# Shaping a minibinder against a bacterial hemerythrin-like protein

The target is a hemerythrin-like domain-containing protein from an Acidobacteriota bacterium, possibly just one domain of it. Every structure and binding effect described here is a computed prediction, not a measurement.

Target sequence: MPTGTTDRQLLERLAVAHDGLRRRIEWLAASPPPAAVLDIGAAVVFHGVLEEHWLHASDTLLEPATVTQLAIEHARLADDLDLLGSLYDSHPDSPDLGPLADALLTRLRAHITRDDRVFYQSIPRLRGTPVRRSCSTG

Starting design: SEAQRERLARRVRRMLDAGPFPDPRDREALETILGLLEAAALDDENQDVAEVFLDRFEAHFAANQ

Predicted structure:
């Protein structure tokens, strides 16, 4: 039954994915096509969901204010992604697509930078917490 | 793959139907993942990560009483 191993496995996958997302975002031009922003935005939103769930299960690892700020950022990104995606699907030639994609990309860049600083640069300390196999009732 | 994606989406739908979720963040996470799966927005690697997450989620949920 996967418990502590699954937690570490998920954290490791999140750290690798984070580095990859950071590079992809750095590679993008200043005004990339809306479809490219949607693709990477979906990956970042997915990444954030798993991140928050992991952080919630580890309630002593980061300051509550930091966890709250990340959650606010993830919610805003998810809303922006939904808005851009809906517009792209219904009106793919809308002149609003570019500005919305640019705004989402700006938030993605700011978020990935903060996420790196406050969460992933802290991973050695997170790994050093007492990870006993009795975190579940078994 | 498309088969894995559809299997994962069905799994998440069943988990959402099974509720309740005392912590609303659990429901929100599953709903977001389902939306991404249904939109085919997750590549094969992220589908594998999603499967690991769901295994962990169900193990954690089953252990909490």
């Amino acid at each position: 039954m996967p418990t502590g191993t699954t937690d570490r496995q998920l954290l490791e996958r999140l750290a690798v994915a984070h580095d990859g997302l950071r590079r992809r975002i750095e590679w993008l031009a200043a005004s990339p096509p809306p479809a490219a922003v949607l693709d990477i935005g979906a990956a970042v939103v997915f990444h954030g969901v798993l991140e928050e769930h992991w952080l919630h299960a580890s309630d002593t690892l980061l300051e509550p204010a930091t966890v709250t700020q990340l959650a606010i950022e993830h919610a805003r990104l998810a809303d922006d992604l939904d808005l851009l995606g809906s517009l792209y699907d219904s009106h793919p030639d809308s002149p609003d697509l570019g500005p919305l994609a640019d705004a989402l990309l700006t938030r993605l860049r700011a978020h990935i930078t903060r996420d790196d600083r406050v969460f992933y640069q802290s991973i050695p300390r997170l790994r050093g917490t007492p990870v006993r196999r009795s975190c579940s009732t078994g | 793959s498309e088969a894995q994606r559809e299997r994962l989406a069905r799994r998440v739908r069943r988990m959402l139907d099974a509720g309740p979720f005392p912590d609303p963040r659990d429901r929100e996470a599953l709903e977001t993942i389902l939306g991404l799966l249904e939109a085919a927005a997750l590549d094969d690697e992220n589908q594998d990560v999603a499967e690991v997450f769901l295994d962990r989620f169900e193990a954690h949920f089953a252990a909490n009483q």

The 65-residue binder lays its second and third helices against a helical face of the target. Binder L36, L42, N46, V49 and A50 gather around target F46, while binder I33 touches target F46, V49 and L50. Binder F53 rests against target L10, L50 and H53, and binder F57 also meets that histidine. Binder R25 and D26 hydrogen-bond to target H56 and H53 respectively, and binder R56 forms a salt bridge with target D7.

All mutations are in the binder, and each variant is built on and compared with the best design so far.

## 1. D23G+L42R+F57L+A63G

What happens when two loop residues and two in helix 3 change together?

Result: The variant ranks worse. Binder L42 lay against target F46, whereas arginine only grazes target D39. Leucine at 57 loses target H53, and positions 23 and 63 have no lasting contact before or after. The binder shifts and gains contacts elsewhere, which apparently do not compensate, though no single mutation can be blamed.

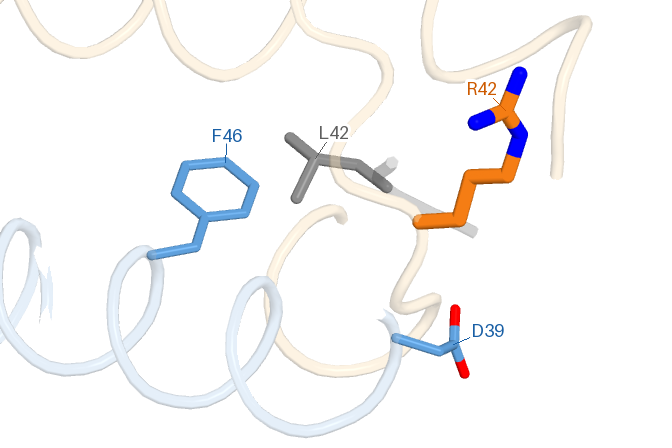
L42R near target D39 and F46, with the old side chain gray, the new one orange and target residues blue. Throughout, dashed lines are the polar contacts of just the one model drawn; the description keeps to bonds found in a majority of the models.

## 2. A50E

Can glutamate replace this alanine in helix 3?

Result: It is far inferior by the score, and the binder has no reliable placement. The alanine touched target F46, so the likely problem is a charge pushed into a nonpolar contact.

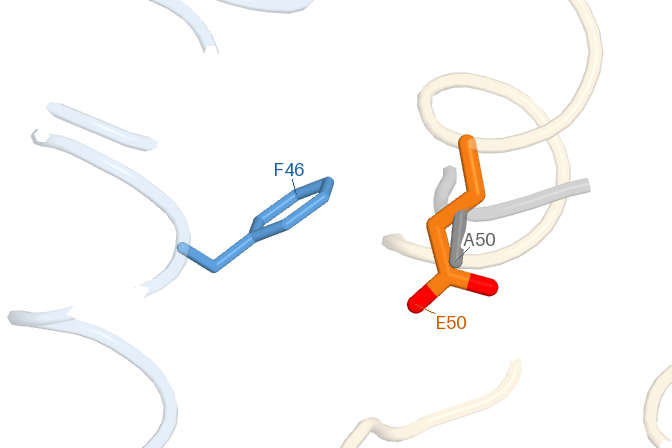
A50E beside target F46.

## 3. D26Q

How does a longer, neutral side chain fare here in helix 2?

Result: It ranks far worse, with no dependable model of the complex. Binder D26 hydrogen-bonded to target H53. Glutamine could change that bond or the local structure of the helix, but the contacts do not establish the cause.

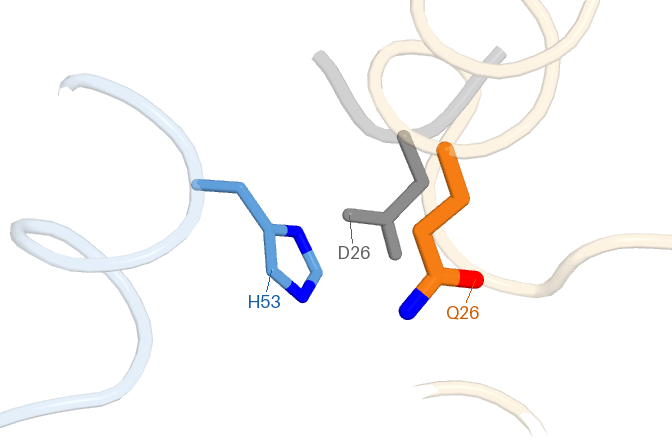
D26Q with target H53.

## 4. I33K+L36H+L42H+A63S

What if helix 2, the following loop and the end of helix 3 all become more polar?

Result: The set is predicted to impair binding severely, and the docking becomes uncertain. Binder I33, L36 and L42 all touched target F46, while A63 had no stable contact. Stripping away that hydrophobic cover is a plausible cause, although the mutations act here as a group.

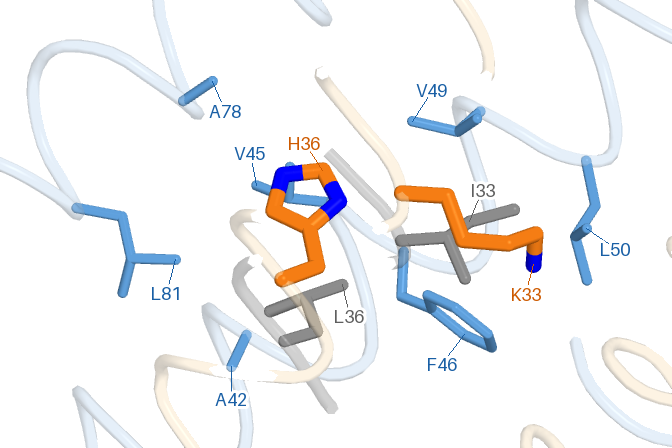
I33K and L36H near target residues including V45, F46, V49 and L50.

## 5. A41W

What does tryptophan do in the loop between helices 2 and 3?

Result: The variant ranks far worse and cannot be placed with confidence. Binder A41 only brushed target A42. So large a ring may crowd the target or distort the loop.

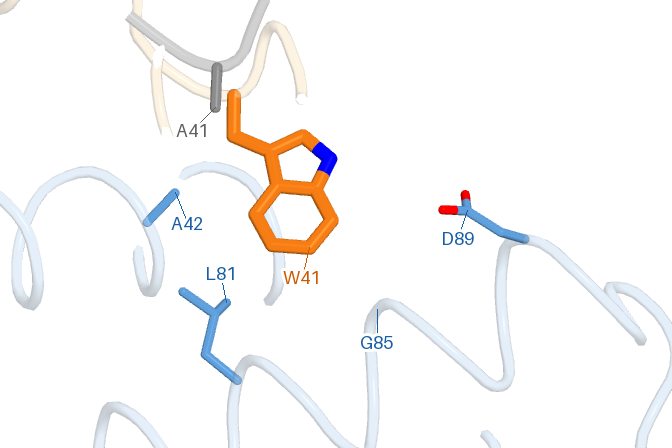
A41W near target A42, L81, G85 and D89.

## 6. R56M

How does uncharged methionine compare with this arginine in helix 3?

Result: The score is essentially level, and the starting design stays. Methionine keeps contact with target T6 and L10 but gives up the salt bridge to target D7. The hydrogen bond from binder D26 to target H53 also disappears, as does binder I33's contact with target L50. None of these seems indispensable.

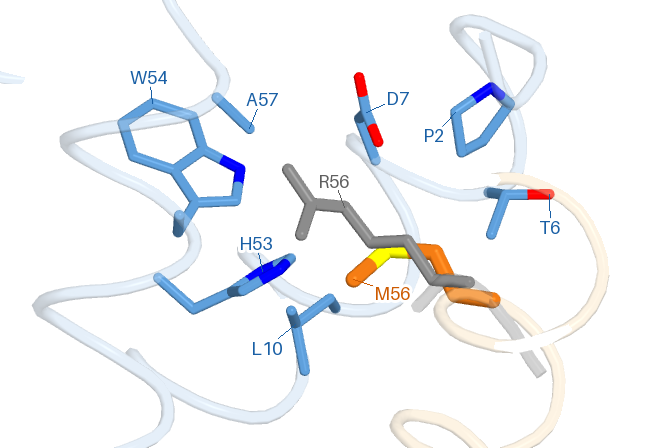
R56M among target residues including T6, D7 and L10.

## 7. A50V

What about valine at position 50?

Result: It is far inferior by the score, leaving no trustworthy pose. Valine is nonpolar, like the alanine that met target F46, but it branches right next to the backbone. That shape may fit poorly here, and it is less favorable in a helix.

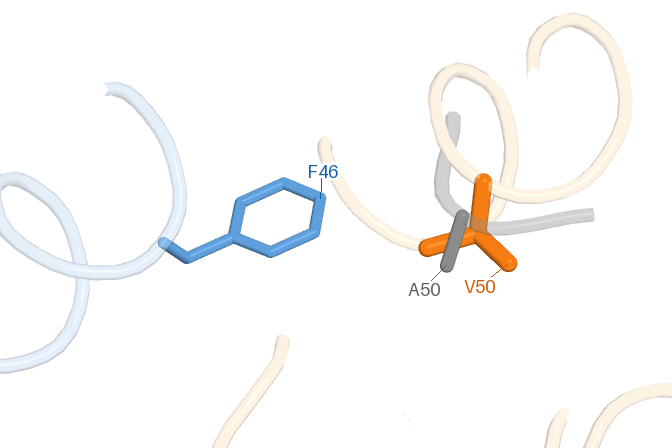
A50V beside target F46.

## 8. F57P

Can proline stand in for this phenylalanine in helix 3?

Result: Predicted binding is greatly impaired, and the binder's position is unresolved. Proline removes the ring that lay against target H53. It also lacks the backbone NH a helix needs, so it may disrupt helix 3 itself.

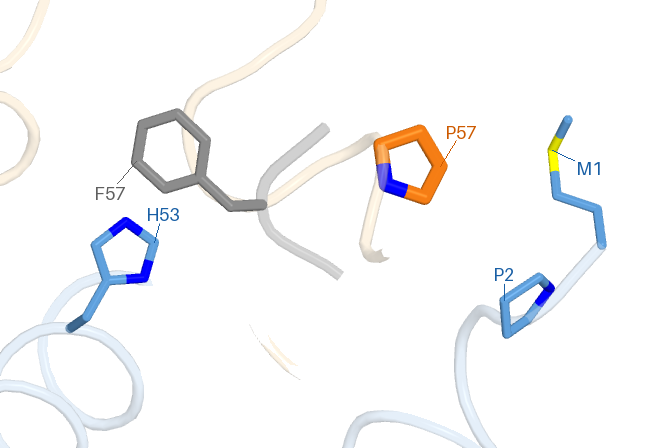
F57P overlaid on the earlier design's pose, with target M1, P2 and H53.

## 9. A50L

How does leucine fare at position 50?

Result: It ranks better, and A50L is carried forward. Like alanine, it touches target F46. Binder R56 gains a hydrogen bond to target S58, while binder V49 loses touch with target F46. Leucine suits helices and branches farther out than valine, so it probably offers the ring more nonpolar surface without crowding the backbone.

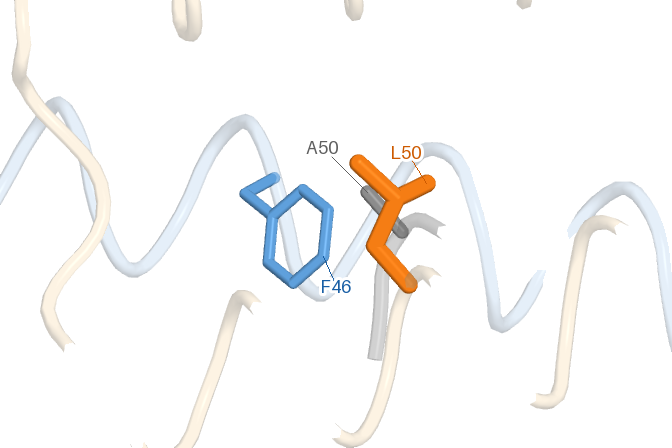
A50L beside target F46.

## 10. L36M

Does a more flexible hydrophobic side chain matter in helix 2?

Result: The variant is inferior by the score. Methionine keeps leucine's contact with target F46 and adds target V45, but binder T32 loses target V49. Reaching an extra residue may come at the expense of the neighbors' fit.

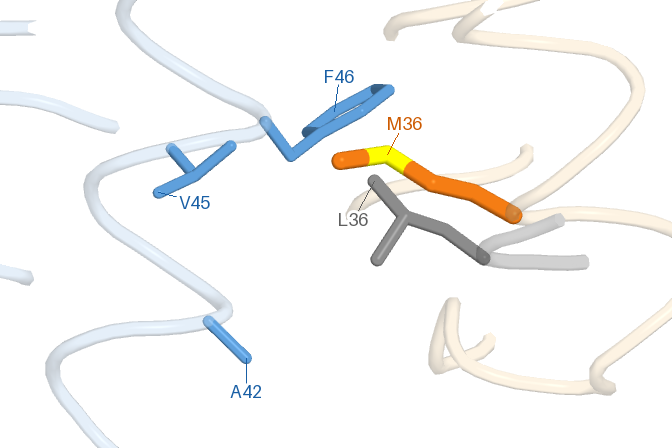
L36M with target A42, V45 and F46.

## 11. R25Y+L42F+N46F+F53Y

What follows from placing new aromatic side chains in helix 2, the loop and helix 3?

Result: The variant ranks far worse, with no convincing docked arrangement. Binder R25 hydrogen-bonded to target H56, binder L42 and N46 flanked target F46, and binder F53 touched target L10, L50 and H53. Crowding or a buried hydroxyl could be responsible, but the effects cannot be separated.

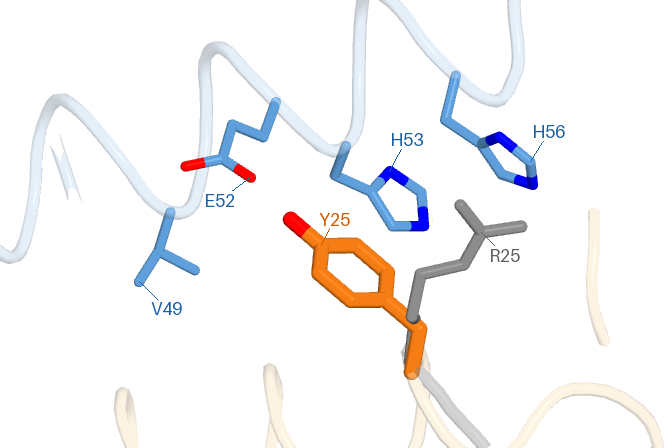
R25Y overlaid on the earlier design's pose, with target V49, E52, H53 and H56.

## 12. L42H+E45D+V49R+R56I

How does one loop mutation combine with three along helix 3?

Result: Together they are predicted to impair binding sharply, and no reliable complex emerges. Histidine replaces a leucine touching target F46, and isoleucine cannot make binder R56's polar bonds to target D7 and S58. Arginine at 49 may repel target R13, which the valine touched. Binder E45 had no persistent contact. Which change matters most is unclear.

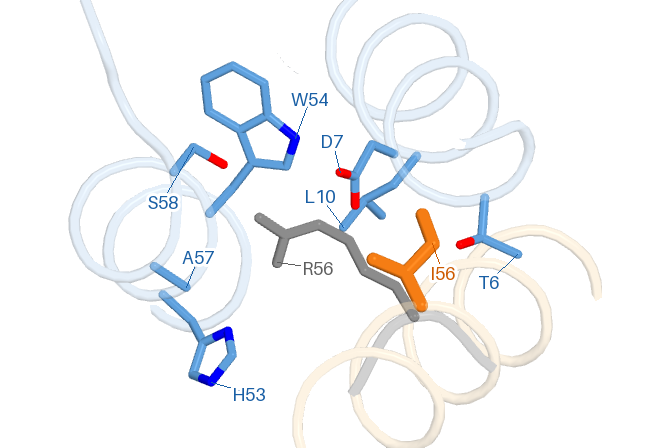
R56I overlaid on the earlier design's pose, with target residues including T6, D7, L10 and S58.

## 13. F57Y

What does adding a hydroxyl to this ring in helix 3 do?

Result: It ranks worse. Tyrosine still lies against target H53, but binder R56 loses its hydrogen bond to target S58. The hydroxyl gains no evident partner and may nudge this end of the interface out of place.

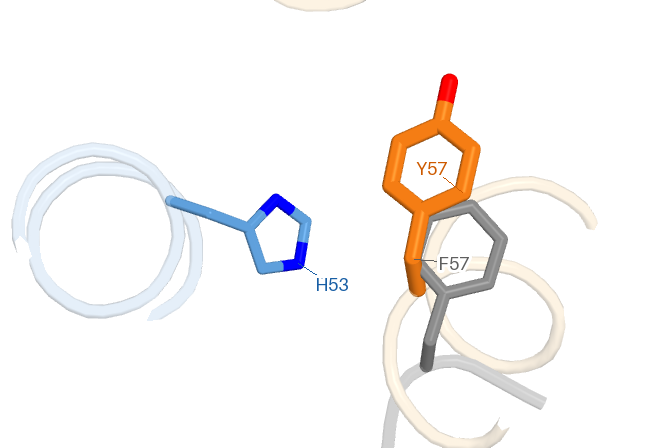
F57Y beside target H53.

## 14. H60R

How does arginine compare with histidine late in helix 3?

Result: It is superior by the score, so H60R joins A50L in the best design so far. The histidine hydrogen-bonded to target D7. Arginine forms a salt bridge with that aspartate and also hydrogen-bonds to the backbone of target A57. Its positive charge and longer reach probably let it serve both partners.

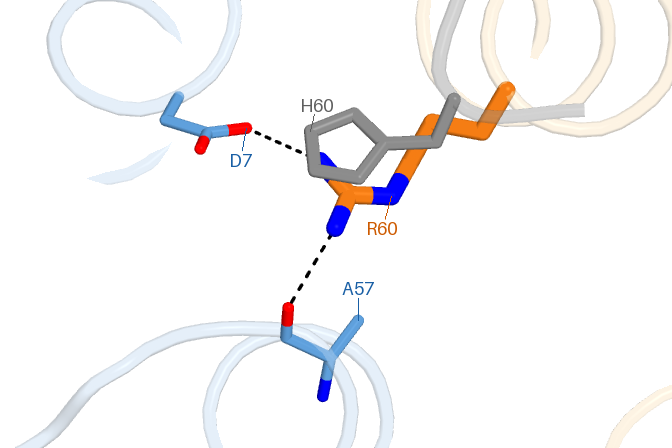
H60R with target D7 and A57.

## 15. L42D

Can aspartate take the place of this loop leucine?

Result: The variant ranks far worse. Aspartate still touches target F46, but a carboxylate is a poor substitute for leucine against an aromatic face. Binder R60 loses its salt bridge to target D7. New contacts, including a salt bridge from binder D43 to target R24, seem unable to make up the difference.

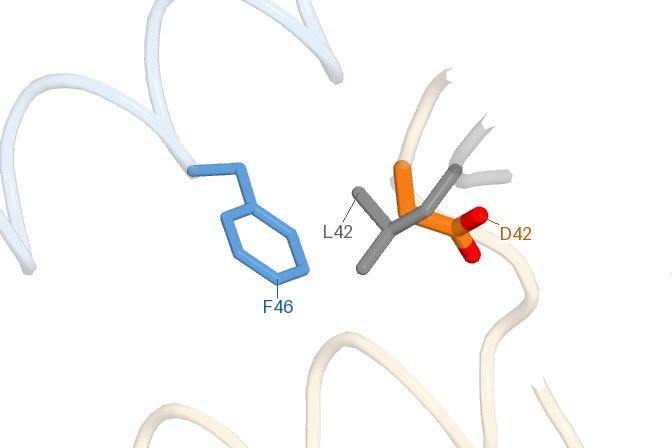
L42D beside target F46.

## 16. E6R+V49I+R56N+A59E

What comes of one mutation in helix 1 and three in helix 3?

Result: The set is predicted to improve binding, and all four are carried forward. Binder I49 keeps valine's contact with target R13 and also reaches target F46. Binder N56 trades arginine's bonds to target D7 and S58 for hydrogen bonds to target T6, including its backbone, and to target D7 and H53. Binder E59 hydrogen-bonds to target T6, where alanine made no contact. Position 6 of the binder stays off the interface.

The richer polar network and added cover for target F46 plausibly contribute, but no mutation is isolated. Binder I33 loses target L50, and binder D26 again loses its bond to target H53, so that bond alone is unlikely to explain D26Q.

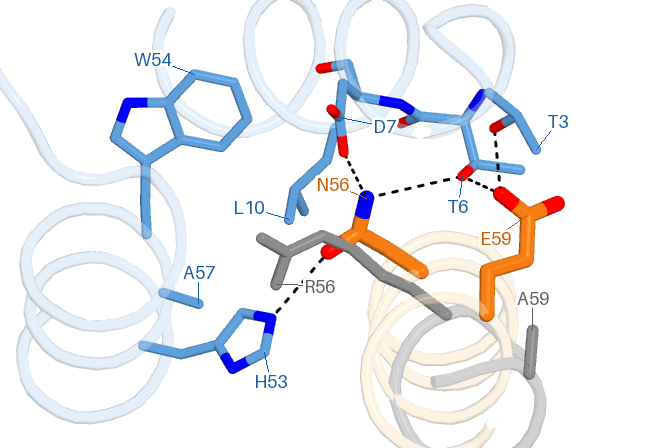
R56N and A59E among target residues including T6, D7, L10 and H53.

## 17. E45A

What changes when this glutamate in helix 3 is trimmed to alanine?

Result: The ranking hardly moves, and E45 stays. Glutamate only skimmed target V16, and alanine makes no lasting contact, which suggests the position contributes little.

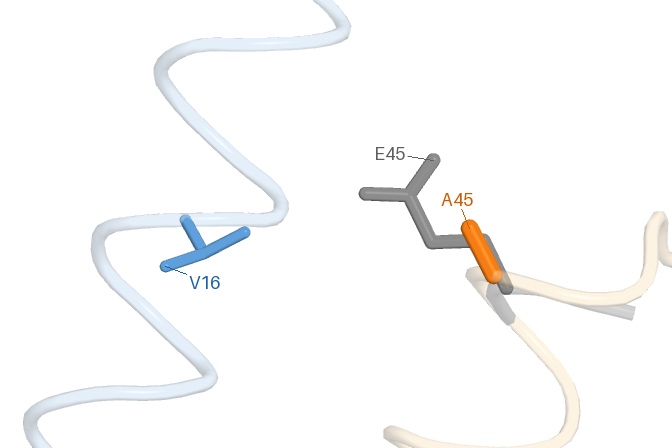
E45A near target V16.

## 18. L36V+A41L+L50Q+E59K

How do these mutations across helix 2, the loop and helix 3 fare together?

Result: The variant is far inferior by the score, and its pose is uncertain. Valine shortens a side chain touching target A42 and F46, leucine adds bulk near target A42, and glutamine puts a polar group by target F46. Lysine replaces the glutamate bonded to target T6. Any of these could contribute.

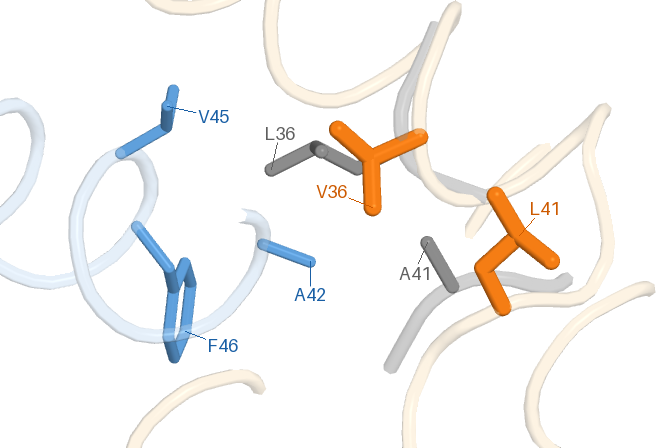
L36V and A41L overlaid on the earlier design's pose, with target A42, V45 and F46.

## The final design

Variant 16 is the best overall, carrying E6R+V49I+A50L+R56N+A59E+H60R. It ranks far better than the start, and its interface is predicted with confidence.

Final sequence: SEAQRRRLARRVRRMLDAGPFPDPRDREALETILGLLEAAALDDENQDILEVFLDNFEERFAANQ

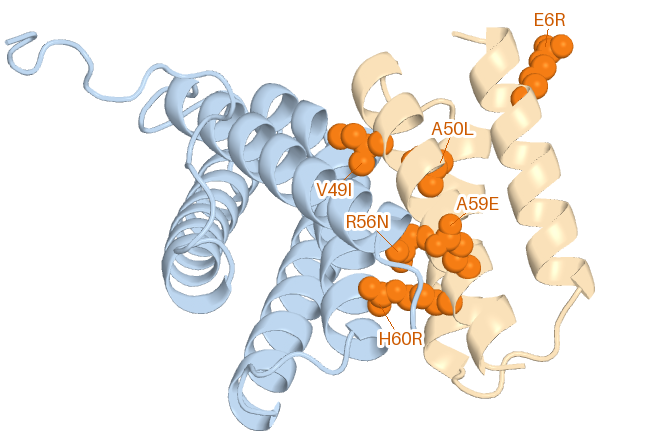
The final complex, with the target pale blue, the binder pale orange and side chains that differ from the start as orange spheres.

## What this target wants from a binder

The predictions favor a well-fitted, largely nonpolar cradle for target F46, formed by binder L36, L42, N46, I49 and L50. Shape matters along with hydrophobicity: leucine beats methionine at 36, and at 50 it beats alanine, while valine does much worse. Beside this cradle, binder T32 and I33 cover target V49, and binder V52 meets target Q9, L10 and R13. Binder F53 and F57 lie against target H53, with phenylalanine preferred over tyrosine at 57.

Around target T6 and D7, the predictions favor polar partners. Arginine at binder position 60 has support on its own, whereas N56 and E59, like I49, are supported only as part of a set.

The changes they disfavor include negative charge at binder positions 42 and 50, tryptophan at 41, glutamine at 26 and proline at 57, as well as combinations that strip hydrophobic cover from target F46.